Tuning an antibody against an XRE-family helix-turn-helix domain

The starting design is an antibody Fv modelled with loops from both chains resting on the helices and connecting turns of its target, the XRE-family helix-turn-helix domain of a DNA-binding transcriptional regulator from Coprobacillaceae. Every structure and binding outcome here is a prediction, with no measured affinity behind it.

Starting design: VH: QVQLQQSGPGLVKPSQTLSLTCAISGDSISTIRAFWNWIRQSPSRGLEWLGRIFYSSRWLNDYALSVKSRITINPDTSKNQFSLQLNSVTPEDTAVYYCARRRWVNGKLSVIWGQGTLVTVSS VL: DIQMTQSPSSLSASVGDRVTITCRASQTVDYYLAWYQQKPGKAPKLLIYAATSLQSGVPSRFSGSGSGTDFTLTISSLQPEDFATYYCQQWYSLITFGQGTKVEIK

Target: MYNNFNLRIGQYLKNARKKNGLTQEELGKMIGKSKAWYVDIERGKNNLYFSDAKSLCEALNIDINELAKYAGGNDFHPKK

Folding the sequences together gives this model.
């Protein structure tokens, strides 16, 4: 369930969400998902389907290609 | 320069519907990550958030629990404005009503307010 | 919903005094907390967002601290133009304001 790719996705989304001043509940609502679902994505617990990644990137105004590039990198630092 | 211009009647009879409009200039109501709010203020209650609308693939809303059964906020994209309707008003709904845009830009919060509209609920 | 309680409801202070206003949430609001200043006849003005971040153009004598349930707005040296009512506001779950703190100059 947890893996480095999912952890990096979660960190990237968390940083973008905070830059947008959004709560986890707000962002979940924006893409038609529950708060709990989104919390699990940020924690790296669950795989992120491409359709959900697209919706999140649109809501956060971030580039899905940059998210994917970050998730595949080796420089992940999961400190808060 | 973004400005919010309010309009609507200043006197409403009890049991009727309070209706106000907020016209937007210098920005689009469909601006991403912008939240369009109604807030009211009275001497007895201070500032009270009523609700908001925002666009994310579709129009979404959030309403304060205290007014949820009586409130509607609607966008009008063709006129670049949004409205407040509050049903079944009583004298306790007498307040100055504000519209406001809340938006994050480059990690900083921006809040822009309308001029305020005093609405008195009285027979 | 989340209730925000400010203390004190009003205070009087002299120019140059350090003024402290507190805001307590009925449950955690994390850092999703803002402070506003309002002068009579005008819309509120944002001073502090995200508990501690000073809004652009706001004098450095204003500062915010706290997280979770307990928050403080401090004016390090009160100026005559700081005559106003101050409100805290959370956006952790919906939006609610504190009842306000009126600051009067002696």
């Amino acid at each position: 369930m947890y893996n480095n790719f999912n952890l990096r996705i979660g960190q990237y989304l968390k940083n973008a969400r905070k830059k947008n001043g959004l709560t986890q509940e707000e962002l979940g609502k924006m893409i038609g998902k529950s708060k709990a679902w989104y919390v699990d994505i940020e924690r790296g617990k669950n795989n992120l389907y491409f359709s959900d990644a697209k919706s999140l990137c649109e809501a956060l105004n971030i580039d899905i290609n940059e998210l994917a590039k970050y998730a595949g990198g080796n420089d992940f630092h999961p400190k808060k | 320069q973004v400005q919010l211009q309010q309009s609507g009647p200043g006197l409403v009879k009890p049991s009727q519907t309070l209706s106000l409009t907020c016209a937007i200039s210098g920005d689009s109501i469909s601006t991403i990550r912008a939240f369009w709010n109604w807030i009211r203020q009275s001497p007895s209650r201070g500032l009270e958030w009523l609700g908001r609308i925002f666009y994310s693939s579709r129009w979404l809303n959030d309403y304060a629990l205290s007014v949820k059964s009586r409130i509607t906020i609607n966008p009008d994209t063709s006129k670049n404005q949004f409205s407040l309707q509050l049903n079944s008003v009583t004298p306790e709904d007498t307040a100055v009503y504000y519209c406001a845009r809340r938006r994050w830009v480059n990690g900083k919060l921006s809040v822009i307010w309308g001029q305020g509209t005093l609405v008195t609920v009285s027979s | 919903d989340i209730q925000m309680t400010q203390s004190p409801s009003s205070l009087s202070a002299s120019v140059g005094d350090r003024v402290t206003i507190t805001c307590r949430a009925s449950q955690t609001v994390d850092y999703y907390l803002a402070w506003y200043q309002q002068k009579p006849g005008k819309a509120p003005k944002l001073l502090i967002y995200a508990a501690t971040s000073l809004q652009s153009g706001v004098p450095s004598r204003f500062s915010g601290s706290g997280s979770g349930t307990d928050f403080t707005l401090t004016i390090s040296s009160l100026q005559p133009e700081d005559f106003a009512t101050y409100y805290c506001q959370q956006w952790y779950s919906l939006i609610t304001f504190g009842q306000g703190t009126k600051v009067e100059i002696k």

Antibody residues are marked HC (heavy chain) or LC (light chain) and numbered sequentially along each chain; unmarked residues are the target's. HC F35 and HC F54 lie against L22 and M30, while HC R52 and HC D62 form salt bridges with E26 and K29. HC W104 covers N20 and G21, and LC Y32 hydrogen-bonds to R17.

1. What does LC Y92→D do in CDR-L3, where the tyrosine only grazes T23 and K35? The modelled interaction gets much stronger, and this mutant becomes the running best. The aspartate forms a salt bridge with K35, probably a better use of the position than a loosely placed ring.

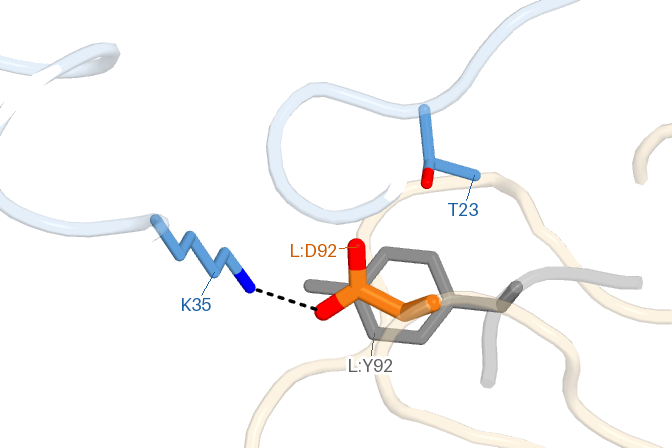
LC Y92→D beside T23 and K35, with the old side chain gray, the new one orange and target residues blue. In every panel, a dashed line is a polar contact in that particular model; only those that persist from model to model count as bonds in the text.

2. HC R52 in CDR-H2 lies against E26 and pairs with its charge, so how does HC R52→W fare? It comes out far behind in the prediction. No reliable pose emerges, but tryptophan cannot supply the positive charge, and its bulk may fit poorly.

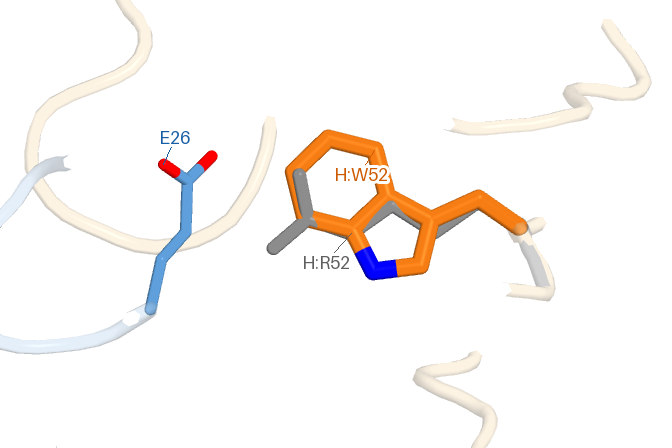
HC R52→W near E26, with the mutant laid onto the earlier design's pose.

3. What follows from HC L60→H, at a CDR-H2 leucine resting on M30? The modelled interaction gets much weaker. The mutant cannot be placed with confidence; a polar ring may be a poor partner for the greasy methionine.

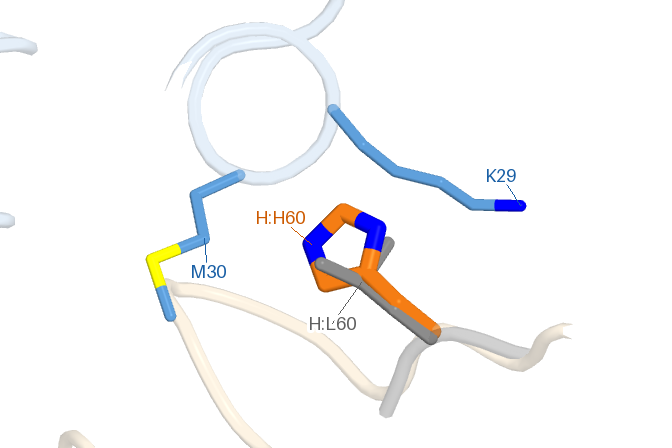
HC L60→H with K29 and M30.

4. LC S93 in CDR-L3 hydrogen-bonds to E25. What happens with LC S93→Y? The prediction puts it far behind. Its pose is uncertain, though tyrosine plausibly carries its hydroxyl too far out to replace the serine's bond.

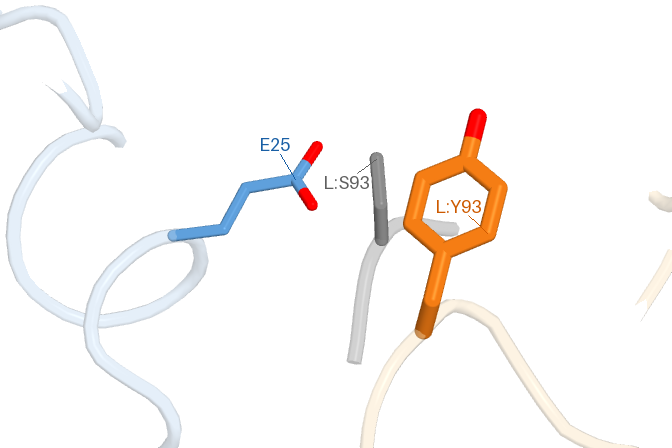
LC S93→Y next to E25.

5. How does LC Y31→Q compare, given that this CDR-L1 tyrosine just brushes K18? It comes out about level in the prediction and is not kept. Glutamine makes no lasting contact, suggesting that the ring contributes little.

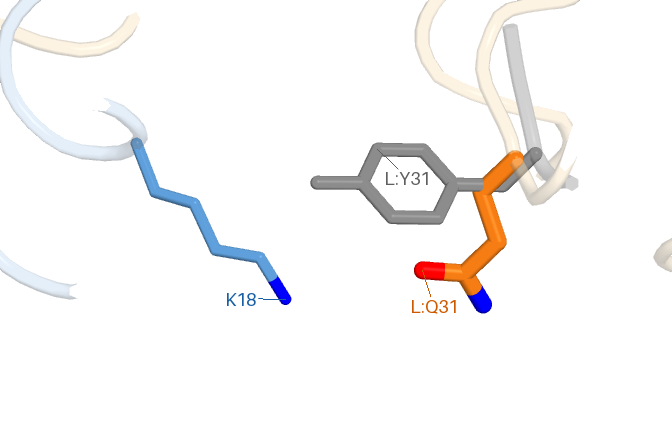
LC Y31→Q near K18.

6. What if HC I29→V, HC I32→A and LC Y31→D come together? Neither CDR-H1 isoleucine has a steady hold on the target, and the tyrosine skims K18. The modelled interaction gets stronger, and all three enter the running best. None of the new residues makes a steady contact, although HC F54 now meets K29 and the LC L94 backbone bonds to E25. Aspartate may suit the positive charge of K18, but no single substitution can take the credit.

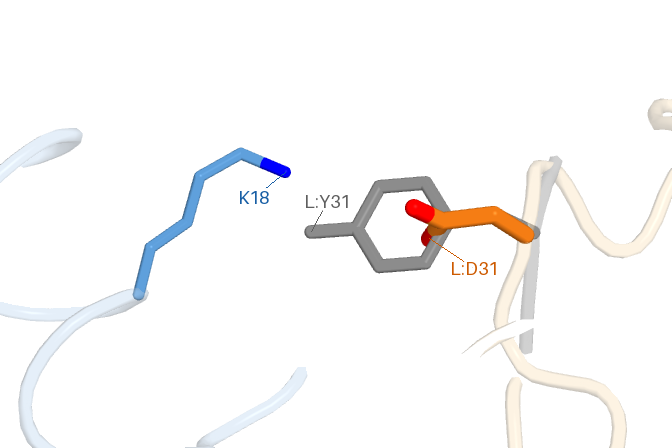
LC Y31→D near K18.

7. HC W104 in CDR-H3 covers N20 and G21, so what does HC W104→Y change? This mutant comes out ahead in the prediction and becomes the running best. Tyrosine covers the same residues, while LC D31 gains a salt bridge to K18, HC R33 reaches L22 and HC F35 reaches M30. The LC L94 bond is lost. The smaller ring may let neighbouring loops settle closer.

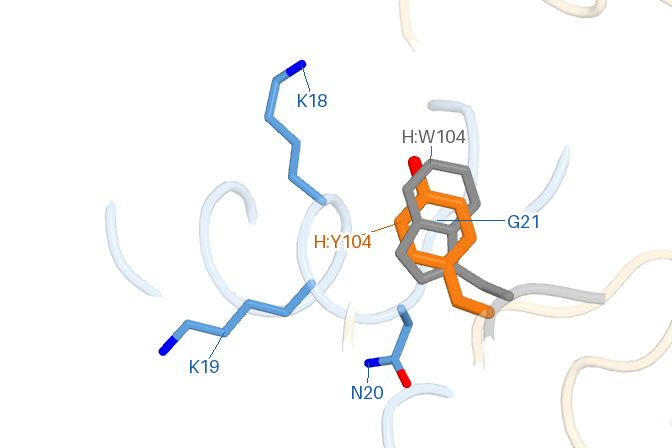
HC W104→Y with K18, K19, N20 and G21.

8. What is the effect of LC D30→I, at a CDR-L1 aspartate in faint contact with K18? The modelled interaction gets much weaker. Isoleucine only grazes Q24, and HC packing on E26, K29 and M30 thins out. The negative charge near K18 may matter more than its light contact suggests.

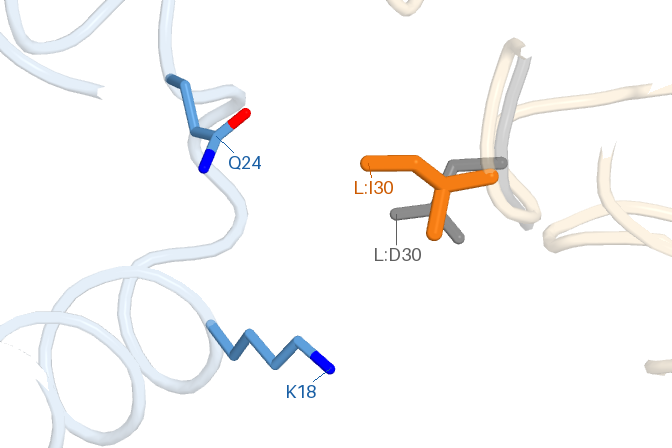
LC D30→I with K18 and Q24.

9. HC F35 in CDR-H1 nestles among L22, E26 and M30. How does adding a hydroxyl, through HC F35→Y, play out? The mutant falls far behind in the prediction. Tyrosine keeps only a tenuous touch on all three, so this largely nonpolar spot probably lacks room for the extra polar group.

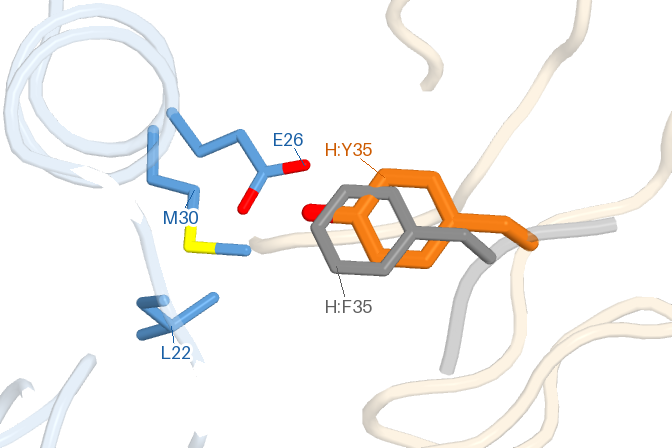
HC F35→Y among L22, E26 and M30.

10. What about LC Y32→N in CDR-L1, where tyrosine lies on T23 and hydrogen-bonds to R17 and the L22 backbone? Predicted binding hardly moves, and the running best stands. Asparagine loses both bonds and merely brushes T23. The contacts do not explain why this costs so little.

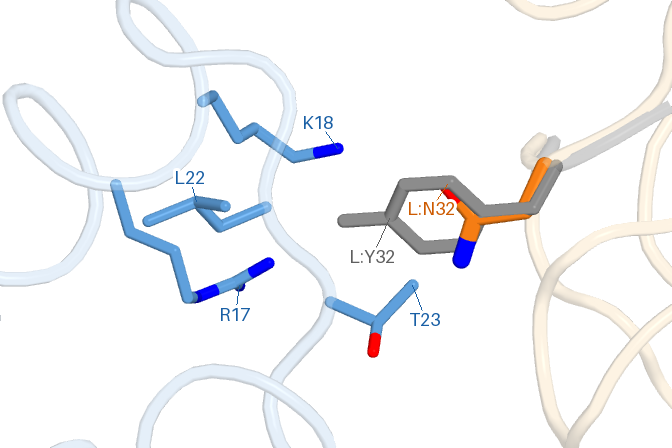
LC Y32→N with R17, K18, L22 and T23.

11. How do HC R52→K, HC Y104→W and HC G107→F fare together? The arginine pairs with E26, the tyrosine covers N20 and G21, and the CDR-H3 glycine skims K19. The modelled interaction gets much weaker. Each new residue keeps those contacts, but HC F35 and HC F54 leave M30, and HC D62 sits near the like-charged E25. Undoing the earlier gain at HC 104 probably contributes, though the shares cannot be separated.

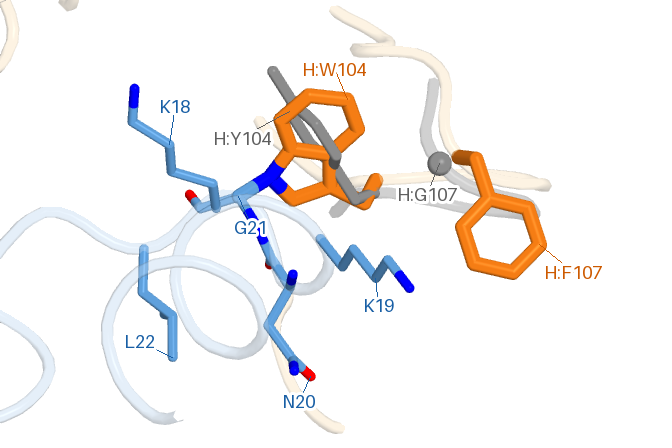
HC Y104→W and HC G107→F along the stretch from K18 to L22.

12. What happens when HC F35→A replaces the ring lying on L22, E26 and M30? The prediction places the mutant far behind. Alanine makes no steady contact and presumably leaves a gap. Together with the tyrosine result, this points to a close fit for phenylalanine.

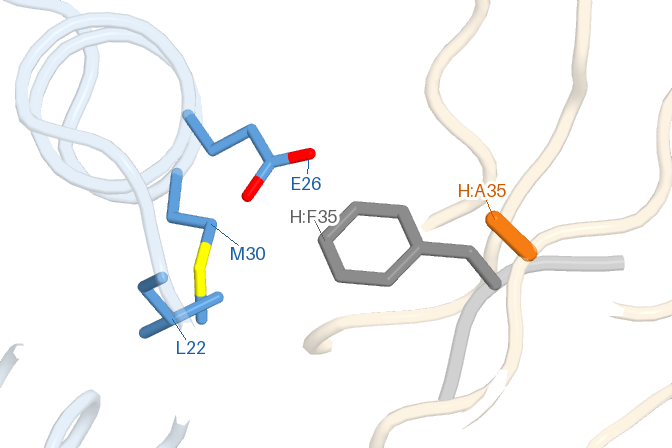
HC F35→A among L22, E26 and M30.

13. What comes of combining HC R52→K, HC S56→M and HC N61→Q in CDR-H2? The old residues respectively pair with E26, touch M30 and make a backbone hydrogen bond to K29. The combination comes out far behind in the prediction. Methionine adds contact with A59 and glutamine keeps the backbone bond, while lysine holds the salt bridge without packing against E26. HC D62 again approaches E25, a possible source of repulsion, but no substitution is isolated.

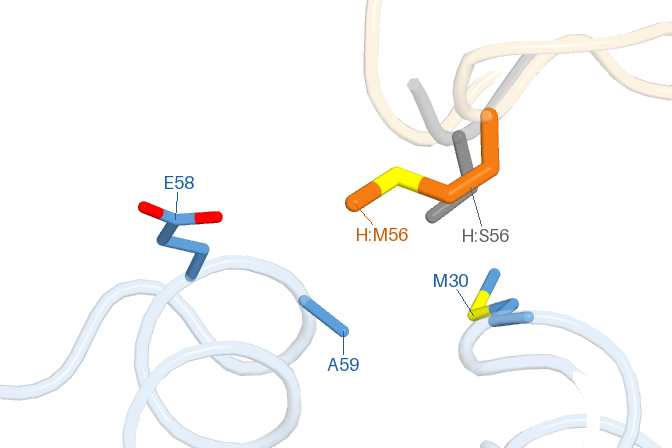
HC S56→M with M30, E58 and A59.

14. Where do HC R52→K, HC R58→G and LC S93→N lead? Beforehand, HC R52 pairs with E26, HC R58 in CDR-H2 bonds to the backbone of K29 and M30, and LC S93 bonds to E25. The modelled interaction is much weaker. Lysine keeps its salt bridge, glycine loses contact, and asparagine only grazes E25 and K35. All three lysine mutants bring HC D62 near E25, which casts suspicion on that shared substitution without proving it responsible.

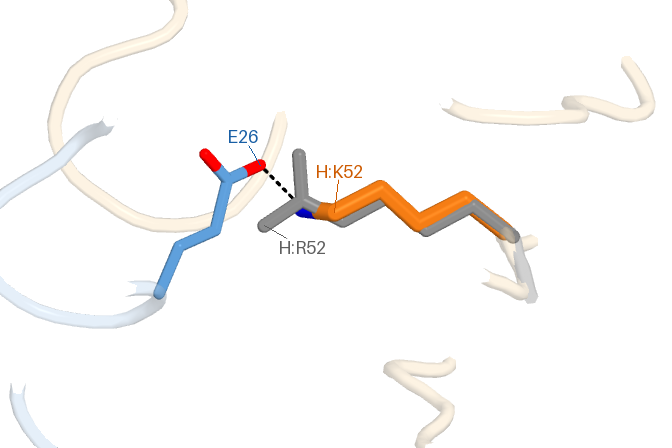
HC R52→K near E26, with the old binder laid onto the new pose.

15. HC L60 rests on K29 in the running best, so what does HC L60→I do? The prediction is roughly unchanged, and leucine stays. Isoleucine lightly touches K29 and M30, with nearby contacts both gained and lost. Given the earlier histidine result, nonpolar character may matter more here than exact shape.

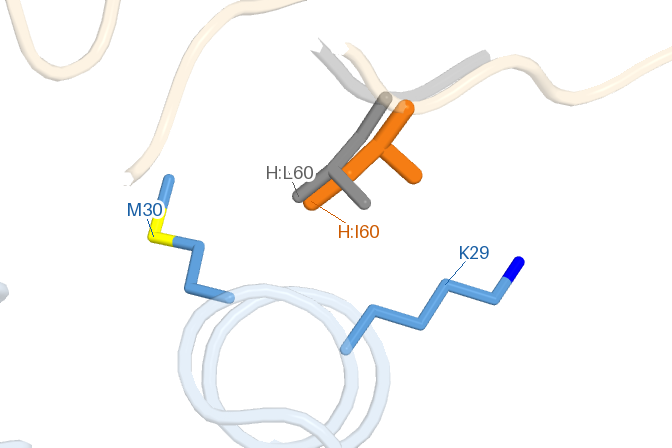
HC L60→I with K29 and M30.

16. How does HC N61→S compare, at a residue whose backbone hydrogen-bonds to K29? The modelled interaction holds about steady, and the substitution is not adopted. Serine makes the same bond, probably because a main-chain contact asks little of the side chain.

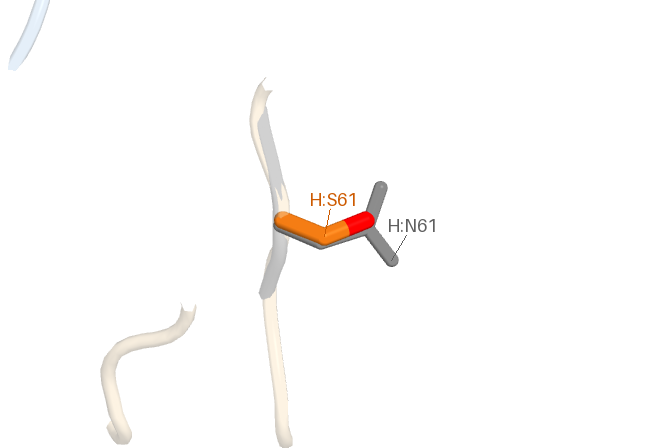
HC N61→S, with no target residue close enough to be drawn.

17. What does HC G107→Q bring, where glycine just reaches K19? The mutant is about even in the prediction, so glycine remains. Glutamine lies against K19, but this extra contact may be too peripheral to matter.

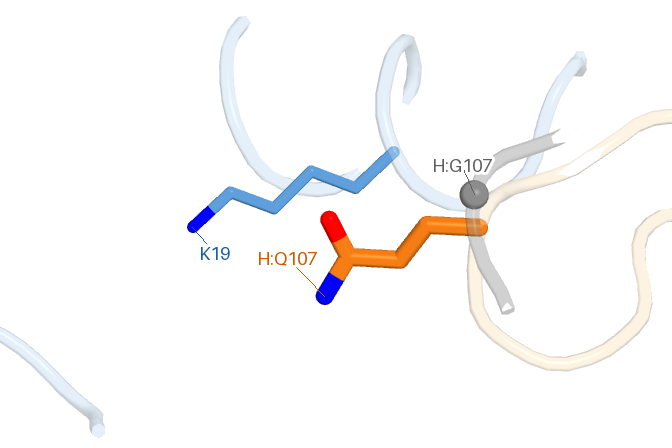
HC G107→Q beside K19.

18. HC R58 hydrogen-bonds to the backbone of K29 and M30. What follows from HC R58→A? Predicted binding stays much the same, and the running best is retained. Alanine has no steady contact, so the arginine's bonds may be worth little more than bonds to water.

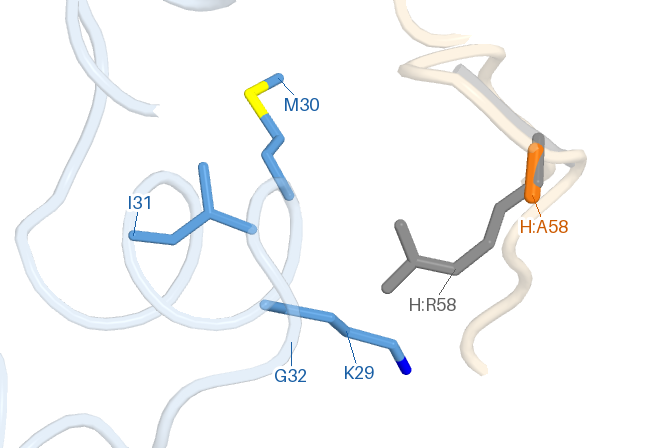
HC R58→A with K29, M30, I31 and G32.

The best design overall is mutant 7, carrying HC I29→V, HC I32→A, HC W104→Y, LC Y31→D and LC Y92→D. It comes out far ahead of the start in the prediction, with a confidently modelled interface.

Final design: VH: QVQLQQSGPGLVKPSQTLSLTCAISGDSVSTARAFWNWIRQSPSRGLEWLGRIFYSSRWLNDYALSVKSRITINPDTSKNQFSLQLNSVTPEDTAVYYCARRRYVNGKLSVIWGQGTLVTVSS VL: DIQMTQSPSSLSASVGDRVTITCRASQTVDDYLAWYQQKPGKAPKLLIYAATSLQSGVPSRFSGSGSGTDFTLTISSLQPEDFATYYCQQWDSLITFGQGTKVEIK

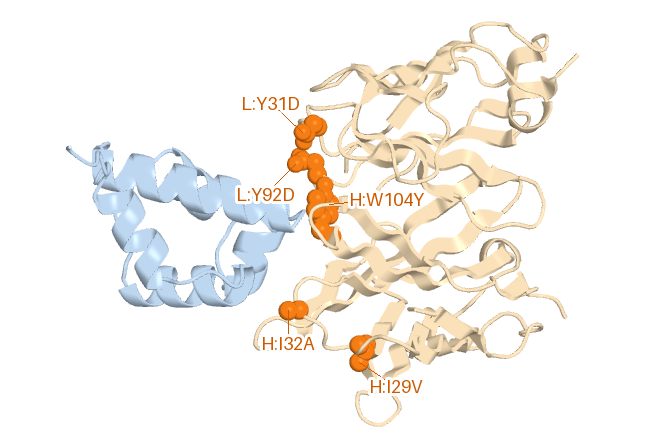
The whole final complex, with the target pale blue, the binder pale orange and side chains that differ from the start as orange spheres.

Against this target, the predictions favor a snug nonpolar center surrounded by matched charges. The center wants phenylalanine at HC 35 against L22, E26 and M30, and an aliphatic residue at HC 60. Over N20 and G21, tyrosine is preferred to tryptophan at HC 104. Around these, the favored design has aspartate at LC 92 for K35, aspartates at LC 30 and LC 31 near K18, arginine at HC 52 for E26, and a small hydrogen-bonding serine at LC 93 for E25.

LC 32, HC 58, HC 61 and HC 107 each tolerate the single substitution tried, so a visible contact need not carry much predicted affinity. The predictions argue against shrinking HC F35 or giving it a hydroxyl, placing large rings at HC 52 or LC 93, putting histidine at HC 60, and making LC 30 hydrophobic. Lysine at HC 52 also deserves caution, although it appears only alongside other substitutions.